Designing a minibinder for a KANL3/Tex30 hydrolase-like domain

The target is a KANL3/Tex30 alpha/beta hydrolase-like domain-containing protein, or possibly one domain of it.

Target sequence: MRGQIILSHGADTGPDATKVSLLAEHAETLGWRAIRPDYRREDALGLAAAVPGRLEKLCATIDACAEPPVLAGSSLGAFVSALASCRRKVAGLFLLATPTAIPGYAQPLDLATDVPSLFIHGWRDAICPLEALLGFAGNRRLPLLILDDDHRLGASLPTLAAQLQLFLDTRA

Its site combines a strand, a neighboring helix and nearby loops. The binder, 73 residues long, starts with its first helix and a strand against this surface.

Starting binder: MLSDKEREKIYTEPFKEALEKYKEYAAENGVSNPLLYVFPSDDEIEFSIEALNEDEADELFEELEKKYKKKLK

Structure prediction before any mutation:
């Protein structure tokens, strides 16, 4: 067992969504224990209203890990994973299609200093503007990987898996 | 000493420029899975691509990296 990774799905989907299930299975082949919280009950309240409950559930999931886990997330899941790192010690942040703000939620994107982090974003993403993320990541000195894809990153699944392997291999 | 807002602008402008250069490169060279890596730091902004030709990749961003390295100092 190399460690634990928690993968948080995006809005309007669930823990069996293509991205989080593929990445969870890949992580397990790499010797990591994958955990996929189900946020559908929280999401039923609405996009902004889901954030407090998602954050509480994610923090409880982190607390159940014997060692600080890696957090991976897509869209809303990435946003909440970043915020969770401000409240709990984590080993890394692997963040896909990350919004810098959630409409109706007062807290903008934030994450812990000194946590290894990678943003992955599609340059055709029409939902979460790449420009806002560039400013955030630059100001935090955090690396980005920019792809020819949209918000869902659906054409990039093999690339996401390869990048996750590289990210996890540097957590030793 | 640069403020966070001033640094944000300095980081954002080169990202946009690098992205446009890379889109043109990828289209001209038929790159099927374009990947642009961006590594901002206190002293510089480093750009990298999945290298088909490492010298060509280095040349693509060299002038941009030098330009913004001066602005960060």
């Amino acid at each position: 067992m190399r460690g634990q990774i928690i993968l948080s799905h995006g809005a309007d989907t669930g823990p069996d969504a293509t991205k989080v299930s593929l990445l969870a299975e890949h992580a397990e082949t790499l010797g990591w224990r994958a955990i996929r919280p189900d946020y559908r009950r929280e999401d039923a309240l609405g996009l902004a209203a889901a954030v407090p409950g998602r954050l509480e559930k994610l923090c409880a999931t982190i607390d159940a890990c014997a060692e600080p886990p890696v957090l991976a997330g897509s869209s809303l899941g990435a946003f909440v994973s970043a915020l969770a790192s401000c409240r709990r010690k984590v080993a890394g942040l692997f963040l896909l299609a990350t919004p810098t703000a959630i409409p109706g939620y007062a807290q903008p994107l934030d994450l812990a200093t000194d946590v290894p982090s990678l943003f992955i974003h599609g340059w055709r993403d029409a939902i979460c503007p790449l420009e806002a993320l560039l400013g955030f990541a630059g100001n935090r000195r955090l690396p980005l990987l920019i792809l020819d894809d949209d918000h869902r990153l659906g054409a990039s699944l093999p690339t996401l898996a390869a990048q996750l392997q590289l990210f996890l291999d540097t957590r030793a | 000493m640069l403020s966070d807002k001033e640094r944000e602008k300095i980081y954002t402008e080169p990202f946009k420029e690098a992205l446009e250069k890379y889109k043109e490169y990828a289209a001209e060279n038929g790159v099927s899975n374009p990947l642009l890596y961006v590594f901002p730091s206190d002293d510089e902004i480093e750009f990298s691509i999945e290298a088909l030709n490492e010298d060509e990749a280095d040349e693509l961003f060299e002038e941009l990296e030098k330009k913004y390295k001066k602005k960060l100092k």

All structures and binding changes here come from computer prediction, not from the lab. Each candidate is compared with the reference, the best design so far. Residues numbered above 100 are the target's; all others are the binder's.

1. Problem: Could A26V with L35E weaken the interaction with the target? Solution: Unlikely; it is predicted to strengthen it. In the helix, V26 grazes W123, which alanine did not steadily reach. On the strand, E35 keeps leucine's packing against L145 and L147 but loses T159. Either swap could be responsible, and both enter the reference.

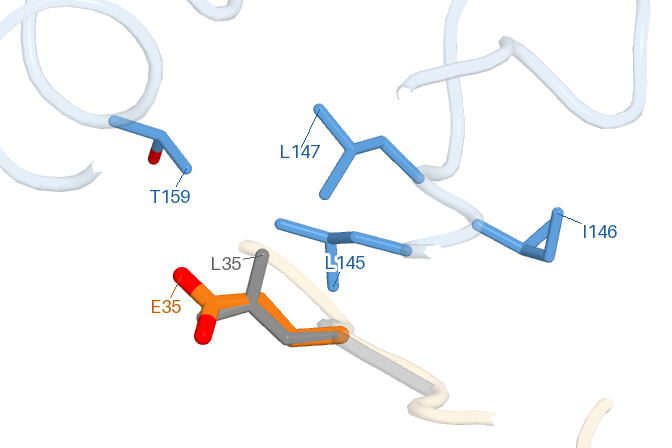
L35E near target L145, L147 and T159, with the old side chain gray, the new one orange and target residues blue. Here and below, any dashes link polar atoms that lie close in one sampled model; a bond that most other predictions lack is treated as absent in the text.

2. Problem: Does the D4E, K23S candidate hold the target more tightly? Solution: Seemingly not; its modelled grip loosens. E4 gains packing and a backbone hydrogen bond with N139, but short S23 loses lysine's contact with W123. Uncovering that ring may be the greater cost. The reference stays.

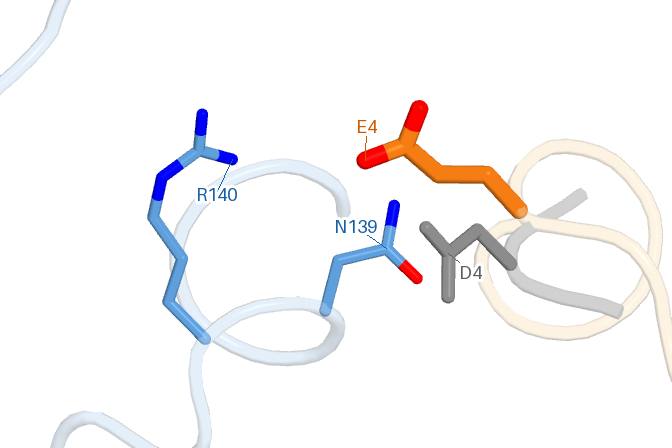
D4E beside target N139 and R140.

3. Problem: Is the R7Y, Y22W candidate a stronger binder? Solution: No, it is predicted to be weaker. Helix position 7 leaves the like-charged R141 for G135, G138 and N139, while W22 still meets W123. However, the K16–E131 salt bridge and V38's packing on L144 disappear, suggesting that the new rings shift the fit. Neither swap is kept.

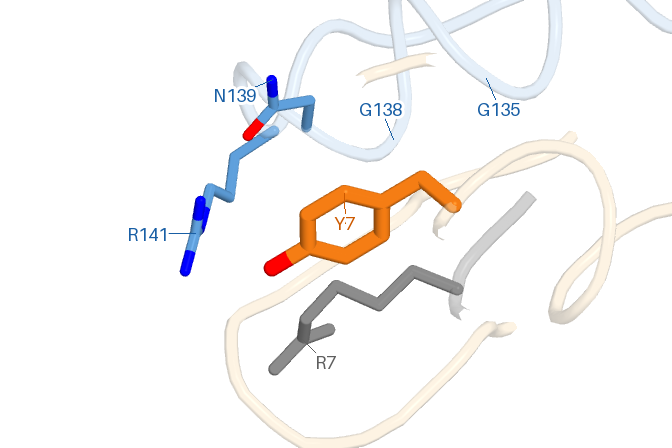
R7Y near target G135, G138, N139 and R141, with the old binder laid onto the new pose.

4. Problem: Does the T12Y, Y37M candidate bind less or more avidly than the reference? Solution: About equally, in the prediction. Y12 rests on E131 and L134, which threonine only brushed. M37 keeps L145 and trades tyrosine's hydrogen bond to Q163 for packing on L118. K16 and V38 lose some packing, so gains and losses may cancel. The reference stays.

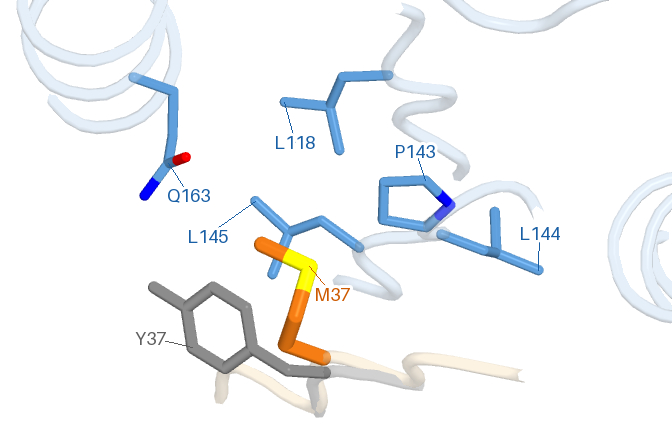
Y37M near target L118, L145 and Q163.

5. Problem: Is the P34K candidate worse at binding than the reference? Solution: Yes, it is predicted to be far worse. P34, in the loop before the strand, sits against W123 and D148; with lysine, the model cannot place the binder reliably. Proline's rigid ring probably both shapes the loop and fits against the tryptophan. It stays.

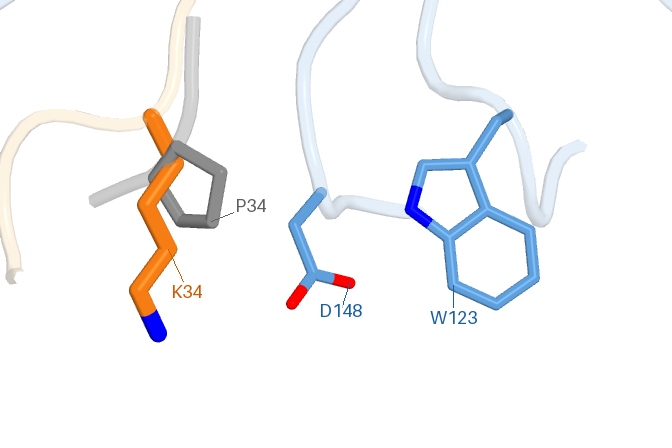
P34K beside target W123 and D148.

6. Problem: Could D4E, Y11F and L52D together weaken the interaction? Solution: Unlikely; they are expected to strengthen it. The longer E4 hydrogen-bonds to N139, which aspartate only grazed. F11 covers G138 and N139 as tyrosine did, so the hydroxyl looks dispensable. Loop position 52 makes no lasting contact before or after. No swap can be singled out, and all three are carried forward.

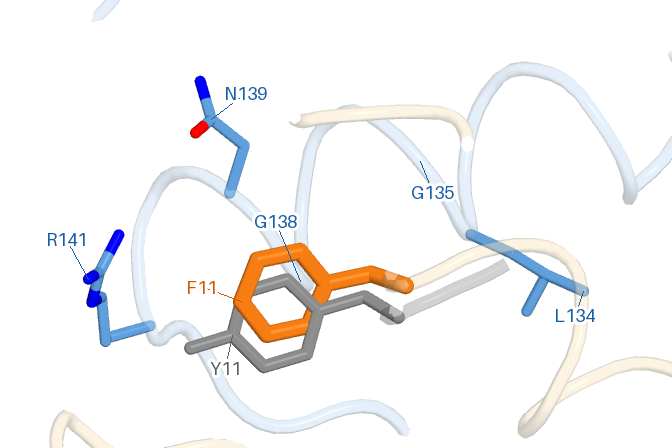
Y11F near target G138, N139 and R141.

7. Problem: Does the F15A, P40Y candidate hold on more tightly? Solution: Seemingly yes, according to the model. In the helix, F15 met L134, G138 and L144, whereas A15 just brushes L134. On the strand, Y40 retains proline's contacts with R141 and L142 but not G138, and F11 now reaches R141 too. Removing one ring while adding another may let the helix settle differently. Both swaps join the reference.

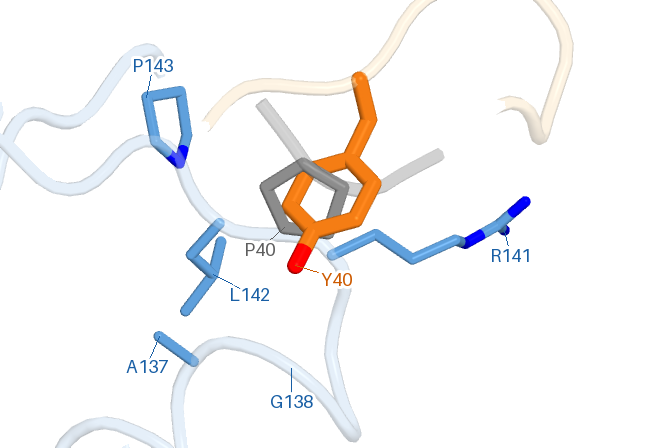
P40Y near target G138, R141 and L142.

8. Problem: Is the L36A, Y40H candidate a stronger binder? Solution: No, it is predicted to be far weaker, with no dependable bound arrangement. L36 packed on I146 and shared a backbone hydrogen bond with it, while Y40 lay against R141 and L142. Smaller side chains at both strand positions may leave too little packing. Both swaps are dropped.

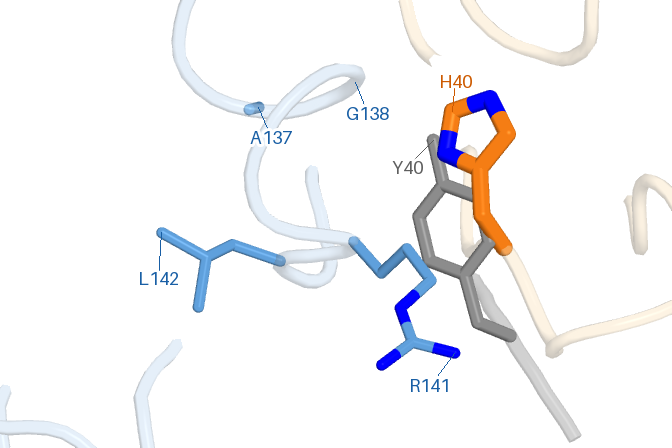
Y40H near target R141 and L142, with the candidate laid onto the earlier design's pose.

9. Problem: Does the L19W candidate bind less or more avidly? Solution: Much less avidly, by prediction. From the helix, leucine fits among W123, L130 and I146. Tryptophan keeps W123 and I146 but exchanges L130 for L147 and D148, and contacts change as far away as R7. The ring is probably too bulky for this hydrophobic spot. Leucine stays.

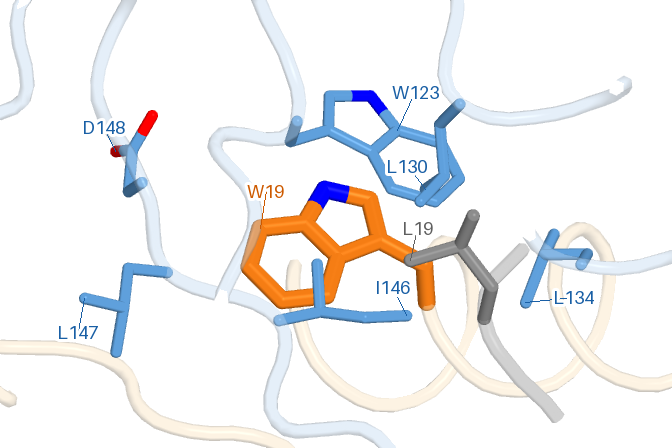
L19W among target W123, L130, I146, L147 and D148.

10. Problem: Is the P34L, L36H candidate worse at binding? Solution: Yes, far worse in the model, which finds no convincing placement. The swaps remove the proline against W123 and D148 and put a polar ring where leucine met I146. Either could unsettle the start of the strand. The reference stays.

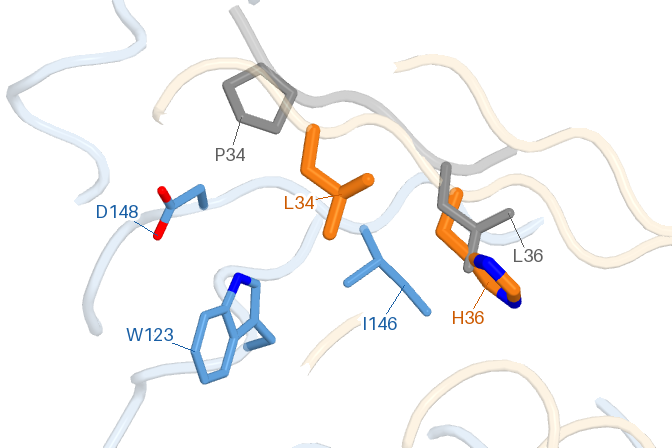
P34L and L36H near target W123, I146 and D148.

11. Problem: Could F11L with A15D weaken the interaction? Solution: Yes, the predicted loss is large, and the binder's position becomes uncertain. L11 removes the flat ring that lay on G138 and R141. D15 puts a charge where alanine bordered hydrophobic L134, which is probably costly, though the two effects cannot be separated. Neither is kept.

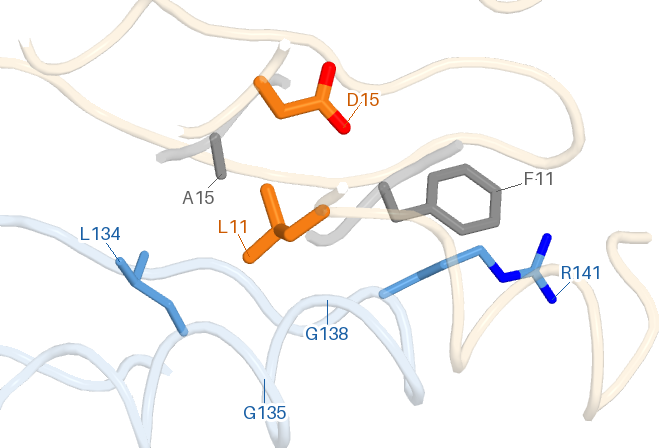
F11L and A15D near target L134, G138 and R141, with the candidate laid onto the earlier design's pose.

12. Problem: Does the E28K candidate hold on more tightly? Solution: Seemingly not; its computed grip stays similar. Neither side chain at this helix position steadily touches the target, which may be why reversing the charge matters little. The reference stays.

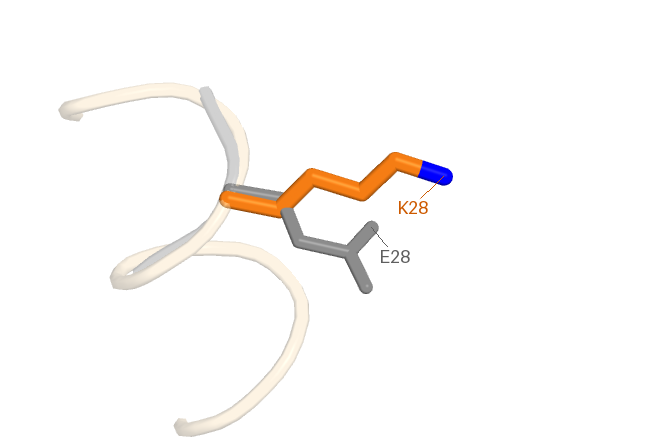
E28K, with no target residue close enough to draw.

13. Problem: Is the T12V, E28K candidate a stronger binder? Solution: Yes, it is predicted to be stronger. T12 packed on G135; V12 covers G138 as well. K28 still makes no contact and changed little alone, so valine is the likely cause. Replacing a hydroxyl with a methyl plausibly suits the flat surface over these glycines. Both swaps are kept.

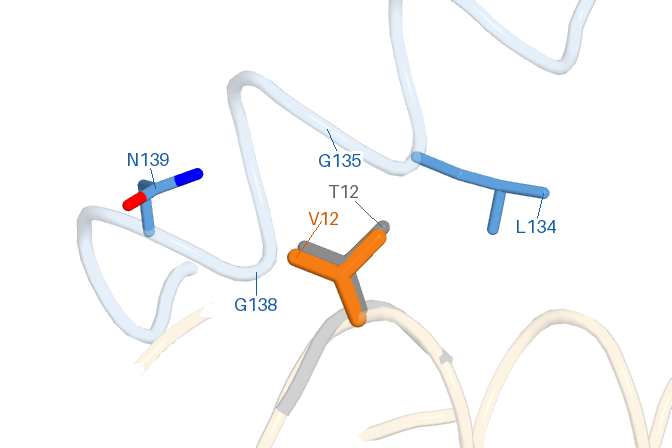
T12V near target L134, G135, G138 and N139.

14. Problem: Does the P14F candidate bind less or more avidly? Solution: More avidly, the model suggests. Neither residue steadily touches the target, so the effect appears indirect: removing proline may regularize the helix. V12 and A15 now pack on L134 and E8 on N139, while R7 loses its hydrogen bonds and packing with N139. This becomes the reference.

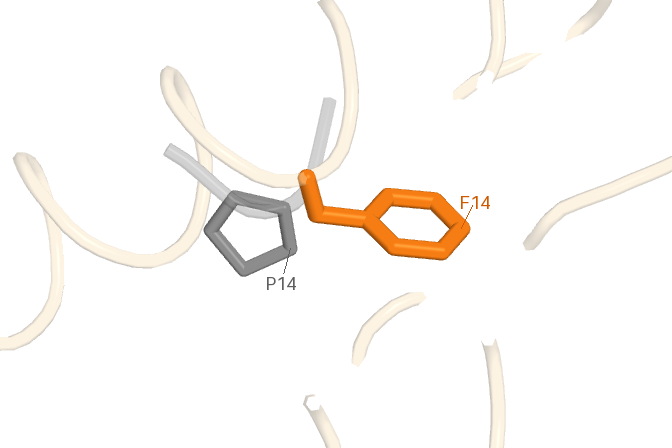
P14F, with no target residue close enough to draw.

15. Problem: Is the L19I, Y22T, E35P candidate worse at binding? Solution: Yes, it is predicted to be far worse. I19 and T22 still meet W123, and I19 adds I146. But P35 only skims L145, I146 and L147, where glutamate packed on L147; P34 loses W123 and D148, and Y37 loses P143. Proline may distort the strand, though the helix swaps could contribute. None is kept.

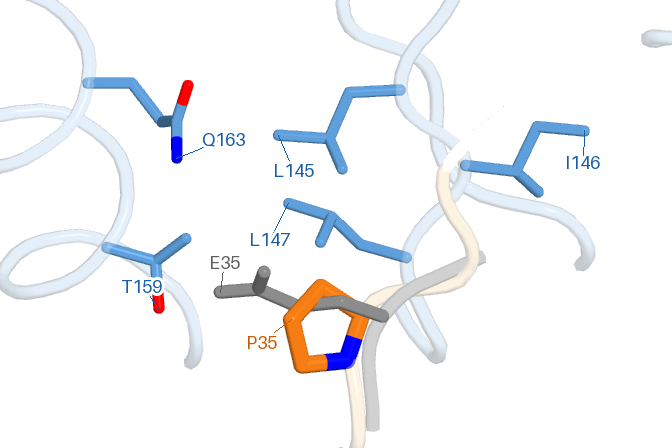
E35P near target L145, I146 and L147.

The best design overall is candidate 14, predicted to bind far better than the start, with a confidently modelled interface. It carries D4E, Y11F, T12V, P14F, F15A, A26V, E28K, L35E, P40Y and L52D.

Final binder: MLSEKEREKIFVEFAKEALEKYKEYVAKNGVSNPELYVFYSDDEIEFSIEADNEDEADELFEELEKKYKKKLK

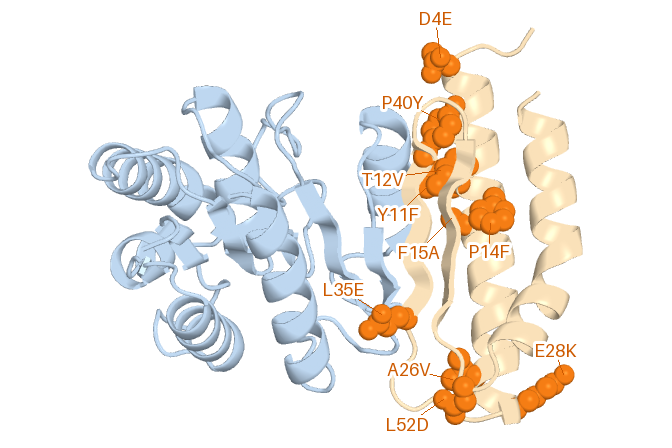
The final complex, with the target pale blue, the binder pale orange and side chains that differ from the start as orange spheres.

What does this target want? The predictions favor a binder strand paired with the target's, with backbone hydrogen bonds from L36 to I146 and V38 to L144, supported by hydrophobic side chains. Rigid P34 leads into this strand and joins L19, Y22 and K23 around W123. Along the target's helix, they favor an aromatic ring at binder position 11 over G138, small nonpolar residues at 12 and 15 against L134, and K16 paired with E131. Target R141 takes packing from F39 and Y40 and salt bridges from acidic E4 and D43. Away from the contact surface, phenylalanine is preferred to proline at 14.

The predictions argue most directly against lysine at 34 and tryptophan at 19. With less certainty, since these swaps came in combinations, they also disfavor a small or polar residue at 36, a charge at 15, proline at 35 and a short side chain at 23.